# Designing a nanobody against cystatin C

The surface of cystatin C covered here spans part of a helix, the neighbouring strands and nearby loops, and it mixes hydrophobic side chains with polar and charged ones. Every structure and binding outcome below is computed, not measured.

Target sequence: RKGRSPVMWHEEGVQRALQFAMSEYNKASNDKFASRVAEVIQAKKQIVSGIRYILDVKVGRTTCTKSAPDMANHLTCNFVVYTIPWQNKISLVNNKCQ

Starting nanobody: AVQLQASGGGFVQPGGSLRLSCAASGFTSSIYFMGWFRQAPGKEREFVSAILLEDGSTYYADSVKGRFTISRDNSKNTVYLQMNSLRAEDTATYYCAAGPWPGGTGGTFHYWGQGTQVTVSS

Predicted structure:
């Protein structure tokens, strides 16, 4: 029951978790240009006292004139988003990029 | 806004069963979860159960796991709480709740229905 289950990256919860993770990533970044998800490698969710989304993605830099992420210069990131919707809680509990 | 109408409470003996219903109406497109909370006199409101509307995943407080089942009727925006093997400590006012994904634009908040009383006694 505490195991991680694969999920489709199209699921609303996964998409919203990625949006939250990228917002926090970009807020913490010193980069002048925002980054976006270039590829979802895998997404999993874990049912605990809430929902943990475990997101492995490639992240690439964008520019004001091109919205597509840079596929040649990307980072591989692991994000863990923890949410308890019925408590209005959401947090980025892991943010590791390489 | 979203309106929640809860029903199904009543008096029941220990070991008995009740089924609560909660119907949502209004601008329901922003609802991510629906669920149930309860509050006994002199106690803080506590989480009972929730269901995610995207995939039907269910969540239960440890105190009700195995005895209560949450379910939904997608065509009517209605959730149900089947309560079996009721105990005196399940006595409380039960509240239906609904809410969006937390942390979005425009903030997060819950919608609450009026309570329905569940009383379990000999």
């Amino acid at each position: 029951r505490k195991g991680r289950s694969p999920v489709m990256w199209h699921e609303e919860g996964v998409q919203r978790a990625l949006q939250f993770a990228m917002s926090e990533y970009n807020k913490a970044s010193n980069d002048k240009f925002a980054s976006r998800v270039a590829e979802v490698i895998q997404a999993k969710k874990q049912i605990v006292s809430g929902i943990r989304y475990i997101l492995d993605v490639k992240v690439g830099r964008t520019t004001c004139t091109k919205s597509a992420p840079d596929m040649a210069n990307h980072l591989t990131c692991n994000f863990v988003v923890y949410t308890i919707p019925w408590q209005n809680k959401i947090s980025l509990v892991n943010n590791k990029c390489q | 806004a979203v309106q929640l109408q809860a029903s199904g409470g009543g008096f029941v003996q220990p070991g008995g069963s009740l089924r609560l219903s909660c119907a949502a109406s209004g601008f329901t497109s922003s609802i991510y979860f629906m669920g149930w909370f309860r509050q006994a006199p002199g106690k803080e409101r506590e989480f009972v159960s929730a269901i995610l509307l995207e995939d039907g995943s269910t969540y239960y407080a440890d105190s009700v796991k195995g005895r209560f089942t949450i379910s939904r009727d997608n065509s009517k925006n209605t959730v149900y709480l089947q309560m079996n093997s009721l105990r005196a400590e399940d006595t409380a006012t039960y509240y239906c709740a609904a809410g969006p994904w937390p942390g979005g634009t425009g903030g997060t908040f819950h919608y609450w229905g009026q309570g329905t009383q569940v009383t379990v006694s000999s």

Residues are numbered sequentially along each chain, not by an antibody scheme. Each variant changes the current lead, the best nanobody so far.

## Y32F

The binder's Y32, in the CDR1 loop, has no assignable contacts, because the starting design cannot be placed reliably on the target. Does Y32F do anything to binding at all?

Prediction: Yes, it strengthens it, and the variant becomes the current lead.

F32 rests against the target's G13, I51 and P85. These nonpolar neighbours probably suit a ring without a hydroxyl, which is costly to bury unpaired.

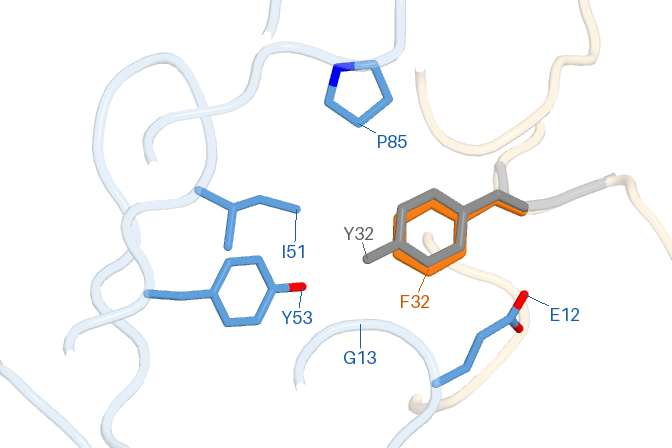
Y32F near target residues G13, I51 and P85, with the old side chain gray, the new one orange and the target's residues blue. Throughout, dashed lines are the polar contacts of just the one model drawn; the discussion ignores those that don't recur across predictions.

## F32Y/P102V

The binder's F32 touches target G13, I51 and P85, while P102, in CDR3, meets target P85, N88 and I90. Would F32Y/P102V bind more weakly than the current lead, or more strongly?

Prediction: More weakly, most likely. Neither change is kept.

The model no longer settles on a binding position. Restoring the hydroxyl is a plausible cause, though valine may contribute too.

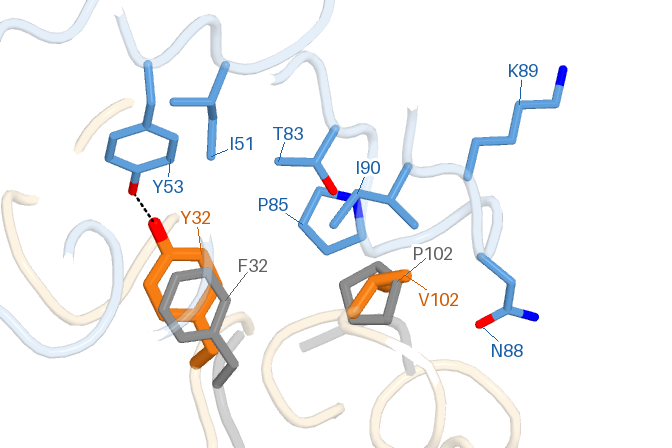
F32Y/P102V with target I51, P85, N88 and I90.

## F33W

The binder's F33, in CDR1, lies against target P85 and W86. What outcome would you predict for F33W on complex formation?

Prediction: Complex formation is favoured, and the change is carried forward.

W33 has the same partners. Its larger ring system probably covers the proline and tryptophan more fully.

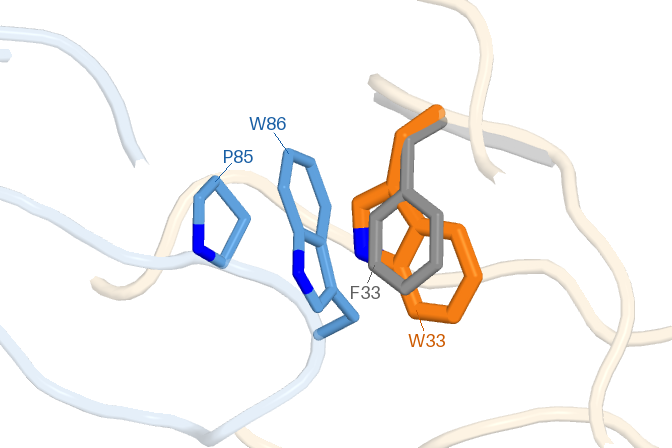
F33W beside target P85 and W86.

## Y59F

In CDR2, the binder's Y59 contacts target I47, G50, I51 and W86. Is Y59F something you would regret ordering?

Prediction: No, it should improve binding, and it joins the current lead.

F59 keeps those neighbours and adds target S49, while binder S57 now reaches target I47. Losing the hydroxyl may let the ring settle better into this largely nonpolar patch.

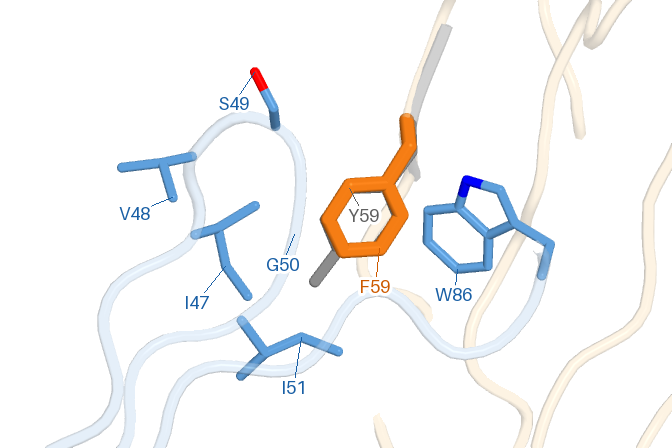
Y59F among target I47, S49, G50, I51 and W86.

## F32L/G103R

The binder's F32 now sits on target G13 and P85, and G103, in CDR3, grazes target I90. Does F32L/G103R affect binding?

Prediction: Yes, it weakens it, so the current lead stands.

L32 retains only target P85, R103 still just brushes target I90, and binder E54 loses its hydrogen bond to the target's E12 backbone. Leucine may fill the site less well than a ring, but the two changes cannot be separated.

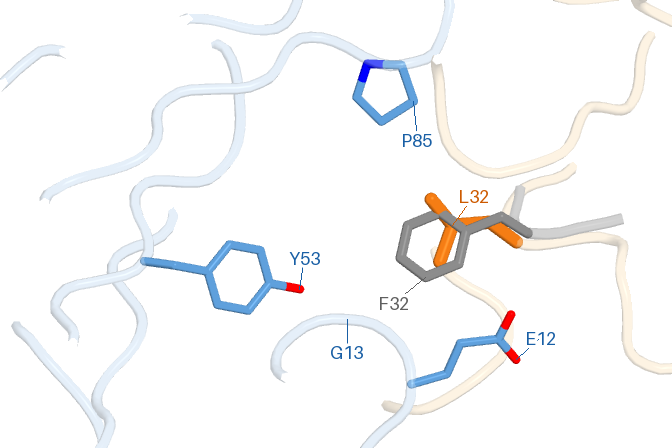
F32L with target E12, G13, Y53 and P85.

## H110R

The binder's H110, in CDR3, leans on target W86 and hydrogen-bonds to that residue's backbone and to target N88. Would H110R make binding weaker or stronger?

Prediction: Weaker, most likely. Histidine stays.

R110 makes no lasting contact. Elsewhere some contacts form and others break, including the salt bridge from binder E54 to target K45. The long arginine apparently fits poorly here and shifts the wider interface.

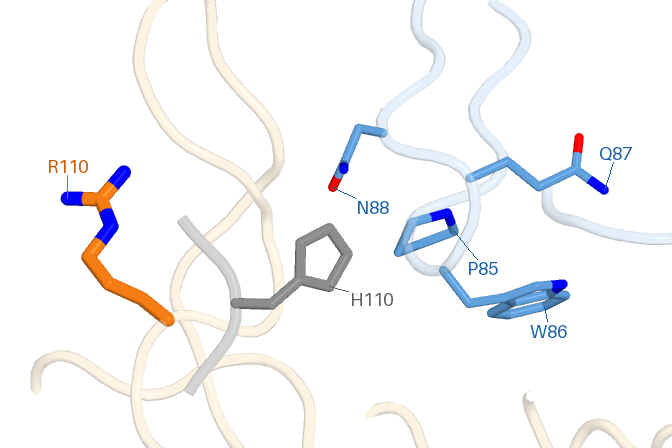
H110R near target P85, W86, Q87 and N88.

## D55W

The binder's D55, in CDR2, forms a salt bridge with target K45. How would you expect D55W to affect complex formation?

Prediction: Complex formation is strongly disfavoured, and the change is dropped.

W55 touches target K45, I51 and Y53 and hydrogen-bonds to target E11. However, the original salt bridge is gone, and binder E54 loses its bonds to target K45 and the E12 backbone. The added packing seems unable to repay the loss of this polar network.

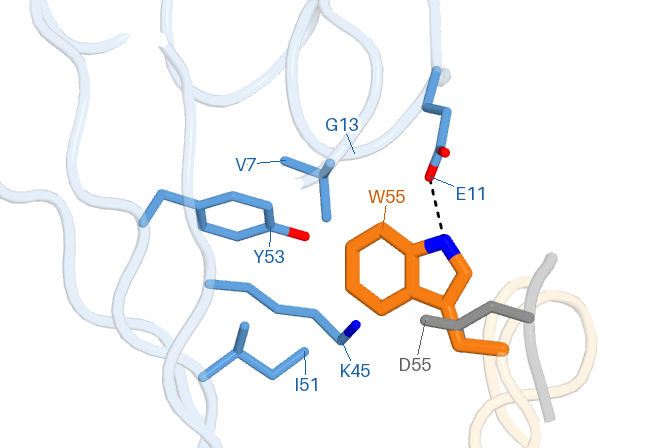
D55W with target E11, K45, I51 and Y53.

## W33F

The binder's W33 covers target P85 and W86. Would you regret ordering W33F?

Prediction: Probably; binding is expected to worsen, so tryptophan remains.

F33 touches the same residues, presumably over a smaller area. An unchanged set of partners can hide a difference in fit.

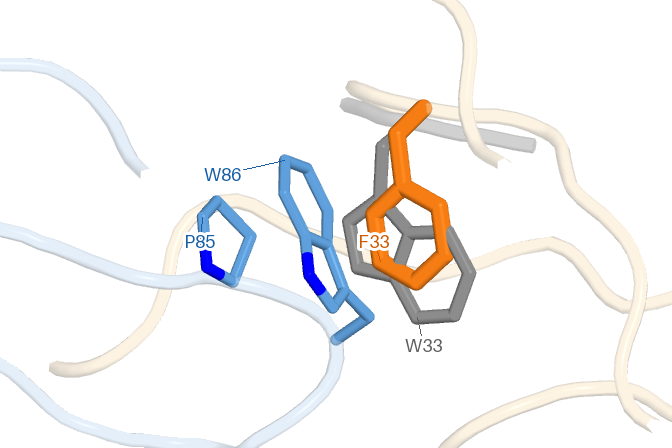
W33F beside target P85 and W86.

## P102S

The binder's P102 now rests on target P85 and I90. Does P102S do anything to binding?

Prediction: Not really, it is about neutral. The current lead is unchanged.

S102 only skims target T83, P85, K89 and I90. This suggests that neither proline's packing nor its rigidity is essential.

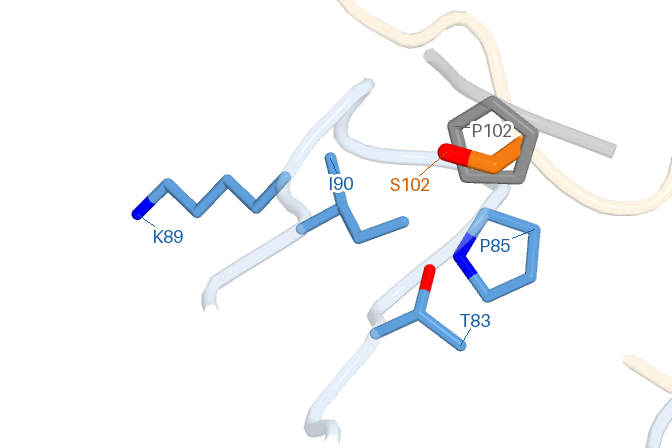
P102S with target T83, P85, K89 and I90.

## S57M

The binder's S57, in CDR2, contacts target I47. Would the S57M variant bind more weakly or more strongly than the current lead?

Prediction: More weakly, most likely. Serine is retained.

M57 reaches target K45 as well as I47, but binder F59 loses touch with target S49. The longer side chain may disturb its neighbour's fit.

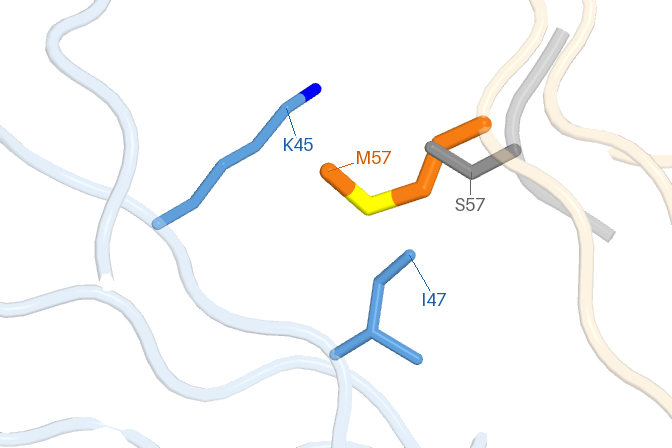
S57M next to target K45 and I47.

## L52F

Also in CDR2, the binder's L52 sits against target I51. What do you predict L52F does to complex formation?

Prediction: Complex formation is disfavoured, so leucine stays.

F52 still meets target I51, and binder F32 gains contact with target E12, but the salt bridge from binder E54 to target K45 breaks. The bulkier ring may nudge the loop out of place.

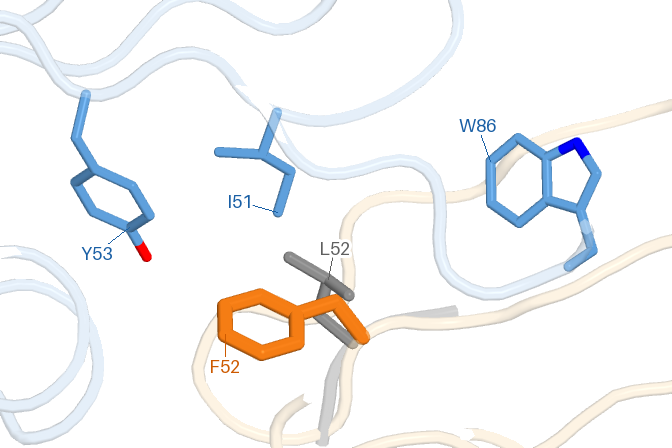
L52F with target I51, Y53 and W86.

## A50D

The binder's A50, at the start of CDR2, touches target W86. Is A50D an order you would regret?

Prediction: Very probably; modelled binding gets far worse, and the variant is discarded.

No dependable bound arrangement emerges, so new contacts cannot be assigned. The likely problem is burying a larger, charged group against tryptophan where only a methyl sat.

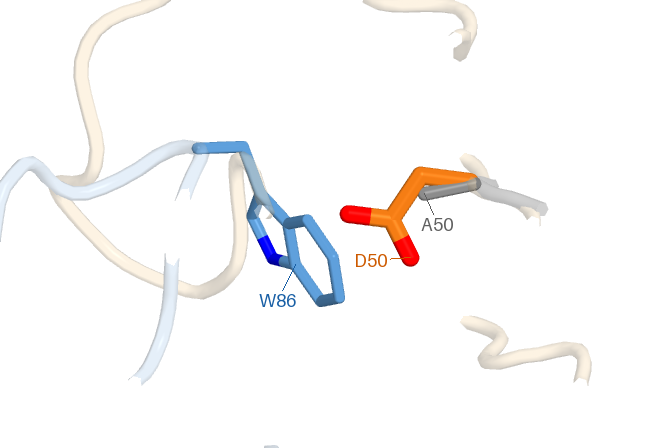
A50D laid onto the earlier design's pose, beside target W86.

## G103I

The binder's G103 makes only glancing contact with target I90. Does G103I alter binding at all?

Prediction: Not really, it is roughly neutral and is not adopted.

The backbones of binder I103 and G104 both hydrogen-bond to target N88. The contacts do not explain why this brings no net gain.

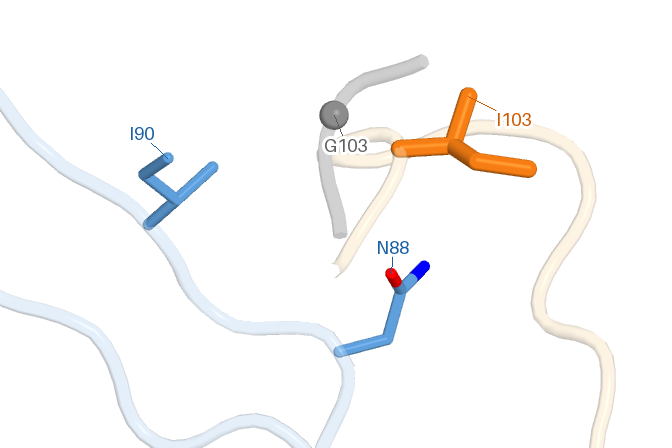
G103I near target N88 and I90.

## F59V

The binder's F59 spans target I47, S49, G50, I51 and W86. Would F59V leave binding weaker or stronger?

Prediction: Weaker, most likely. The current lead keeps phenylalanine.

V59 reaches only target S49 and W86. Valine is hydrophobic but apparently too short to cover the patch.

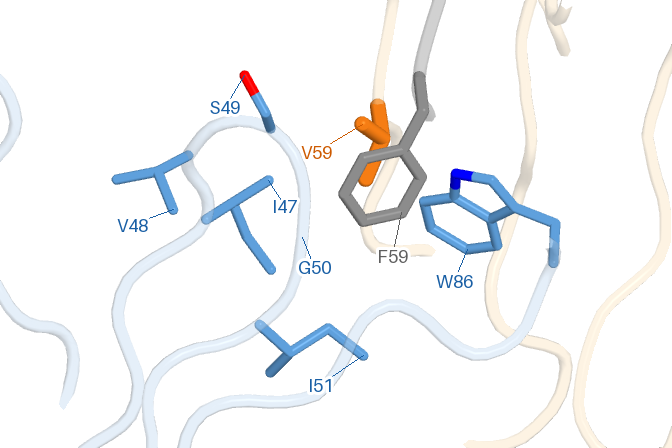
F59V among target I47, S49, G50, I51 and W86.

## H110K

The binder's H110 lies against target W86, with hydrogen bonds to its backbone and to target N88. What effect would you predict for H110K on complex formation?

Prediction: Complex formation is essentially unaffected, and histidine stays.

K110 preserves only the bond to the target's W86 backbone. Since arginine loses that bond and fares worse, the bond may matter more than the charge at this position.

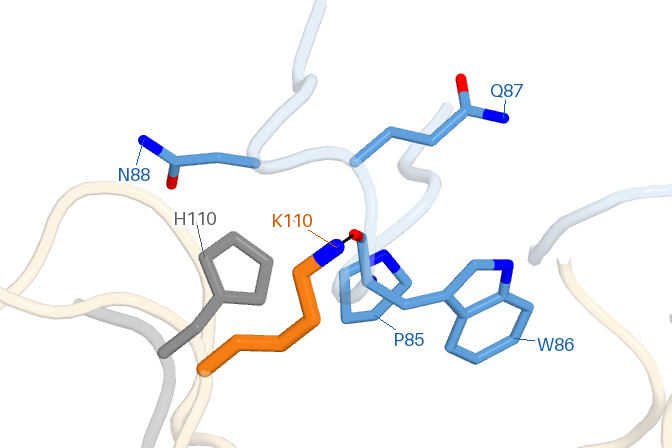
H110K near target P85, W86, Q87 and N88.

## P102Q/F109Y

In the binder's CDR3, P102 touches target P85 and I90, while F109 has no persistent partner on the target. Would you regret ordering P102Q/F109Y?

Prediction: No, binding is expected to improve, and this variant becomes the current lead.

Q102 keeps contact with target I90, Y109 lies along target W86, Q87 and N88, and binder W101 gains target F20 and V81. Tyrosine may suit this partly polar loop, and replacing proline may let CDR3 settle differently. Neither change is tested alone, so the credit belongs to the pair.

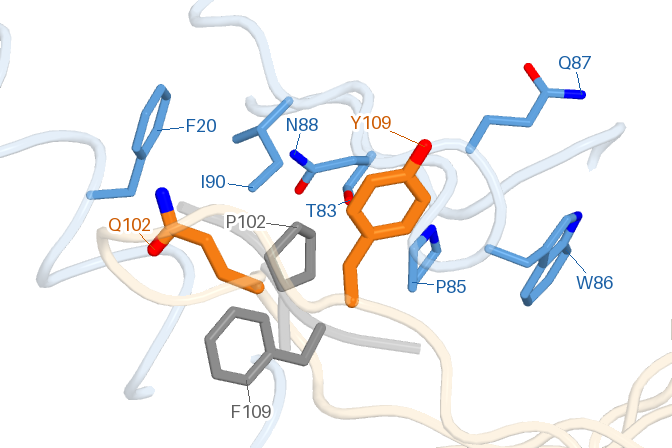
P102Q/F109Y with target F20, P85, W86, Q87, N88 and I90.

## The resulting design

The best design overall carries Y32F/F33W/Y59F/P102Q/F109Y. It is predicted to bind far better than the start, with a confidently modelled interface.

Final sequence: AVQLQASGGGFVQPGGSLRLSCAASGFTSSIFWMGWFRQAPGKEREFVSAILLEDGSTFYADSVKGRFTISRDNSKNTVYLQMNSLRAEDTATYYCAAGPWQGGTGGTYHYWGQGTQVTVSS

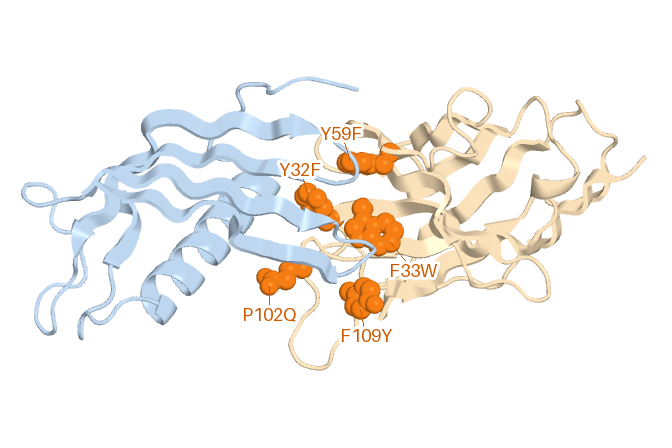
The whole final complex, with the target pale blue, the binder pale orange and the side chains that differ from the start as orange spheres.

## What this target wants from a binder

The predictions favour aromatic cover of the target's I47, I51, P85 and W86, with phenylalanine at binder positions 32 and 59 and tryptophan at 33. Target W86 is a hub, also met by the binder's framework F37 and F47, small A50 and Y109, the last favoured together with Q102. Histidine or lysine at binder position 110 supplies a hydrogen bond to that tryptophan's backbone.

The binder's acidic E54 and D55 pair with target K45. Binder W101 bridges the target's helix and strands, although no variant tests replacing it. Binder positions 102 and 103 tolerate some variation.

On the binder, the predictions argue most strongly against aspartate at 50 and against trading the acid at 55 for tryptophan. They also disfavour extra bulk at 52 or 57, tyrosine at 32 or 59, side chains smaller than W33 or F59, and arginine at 110.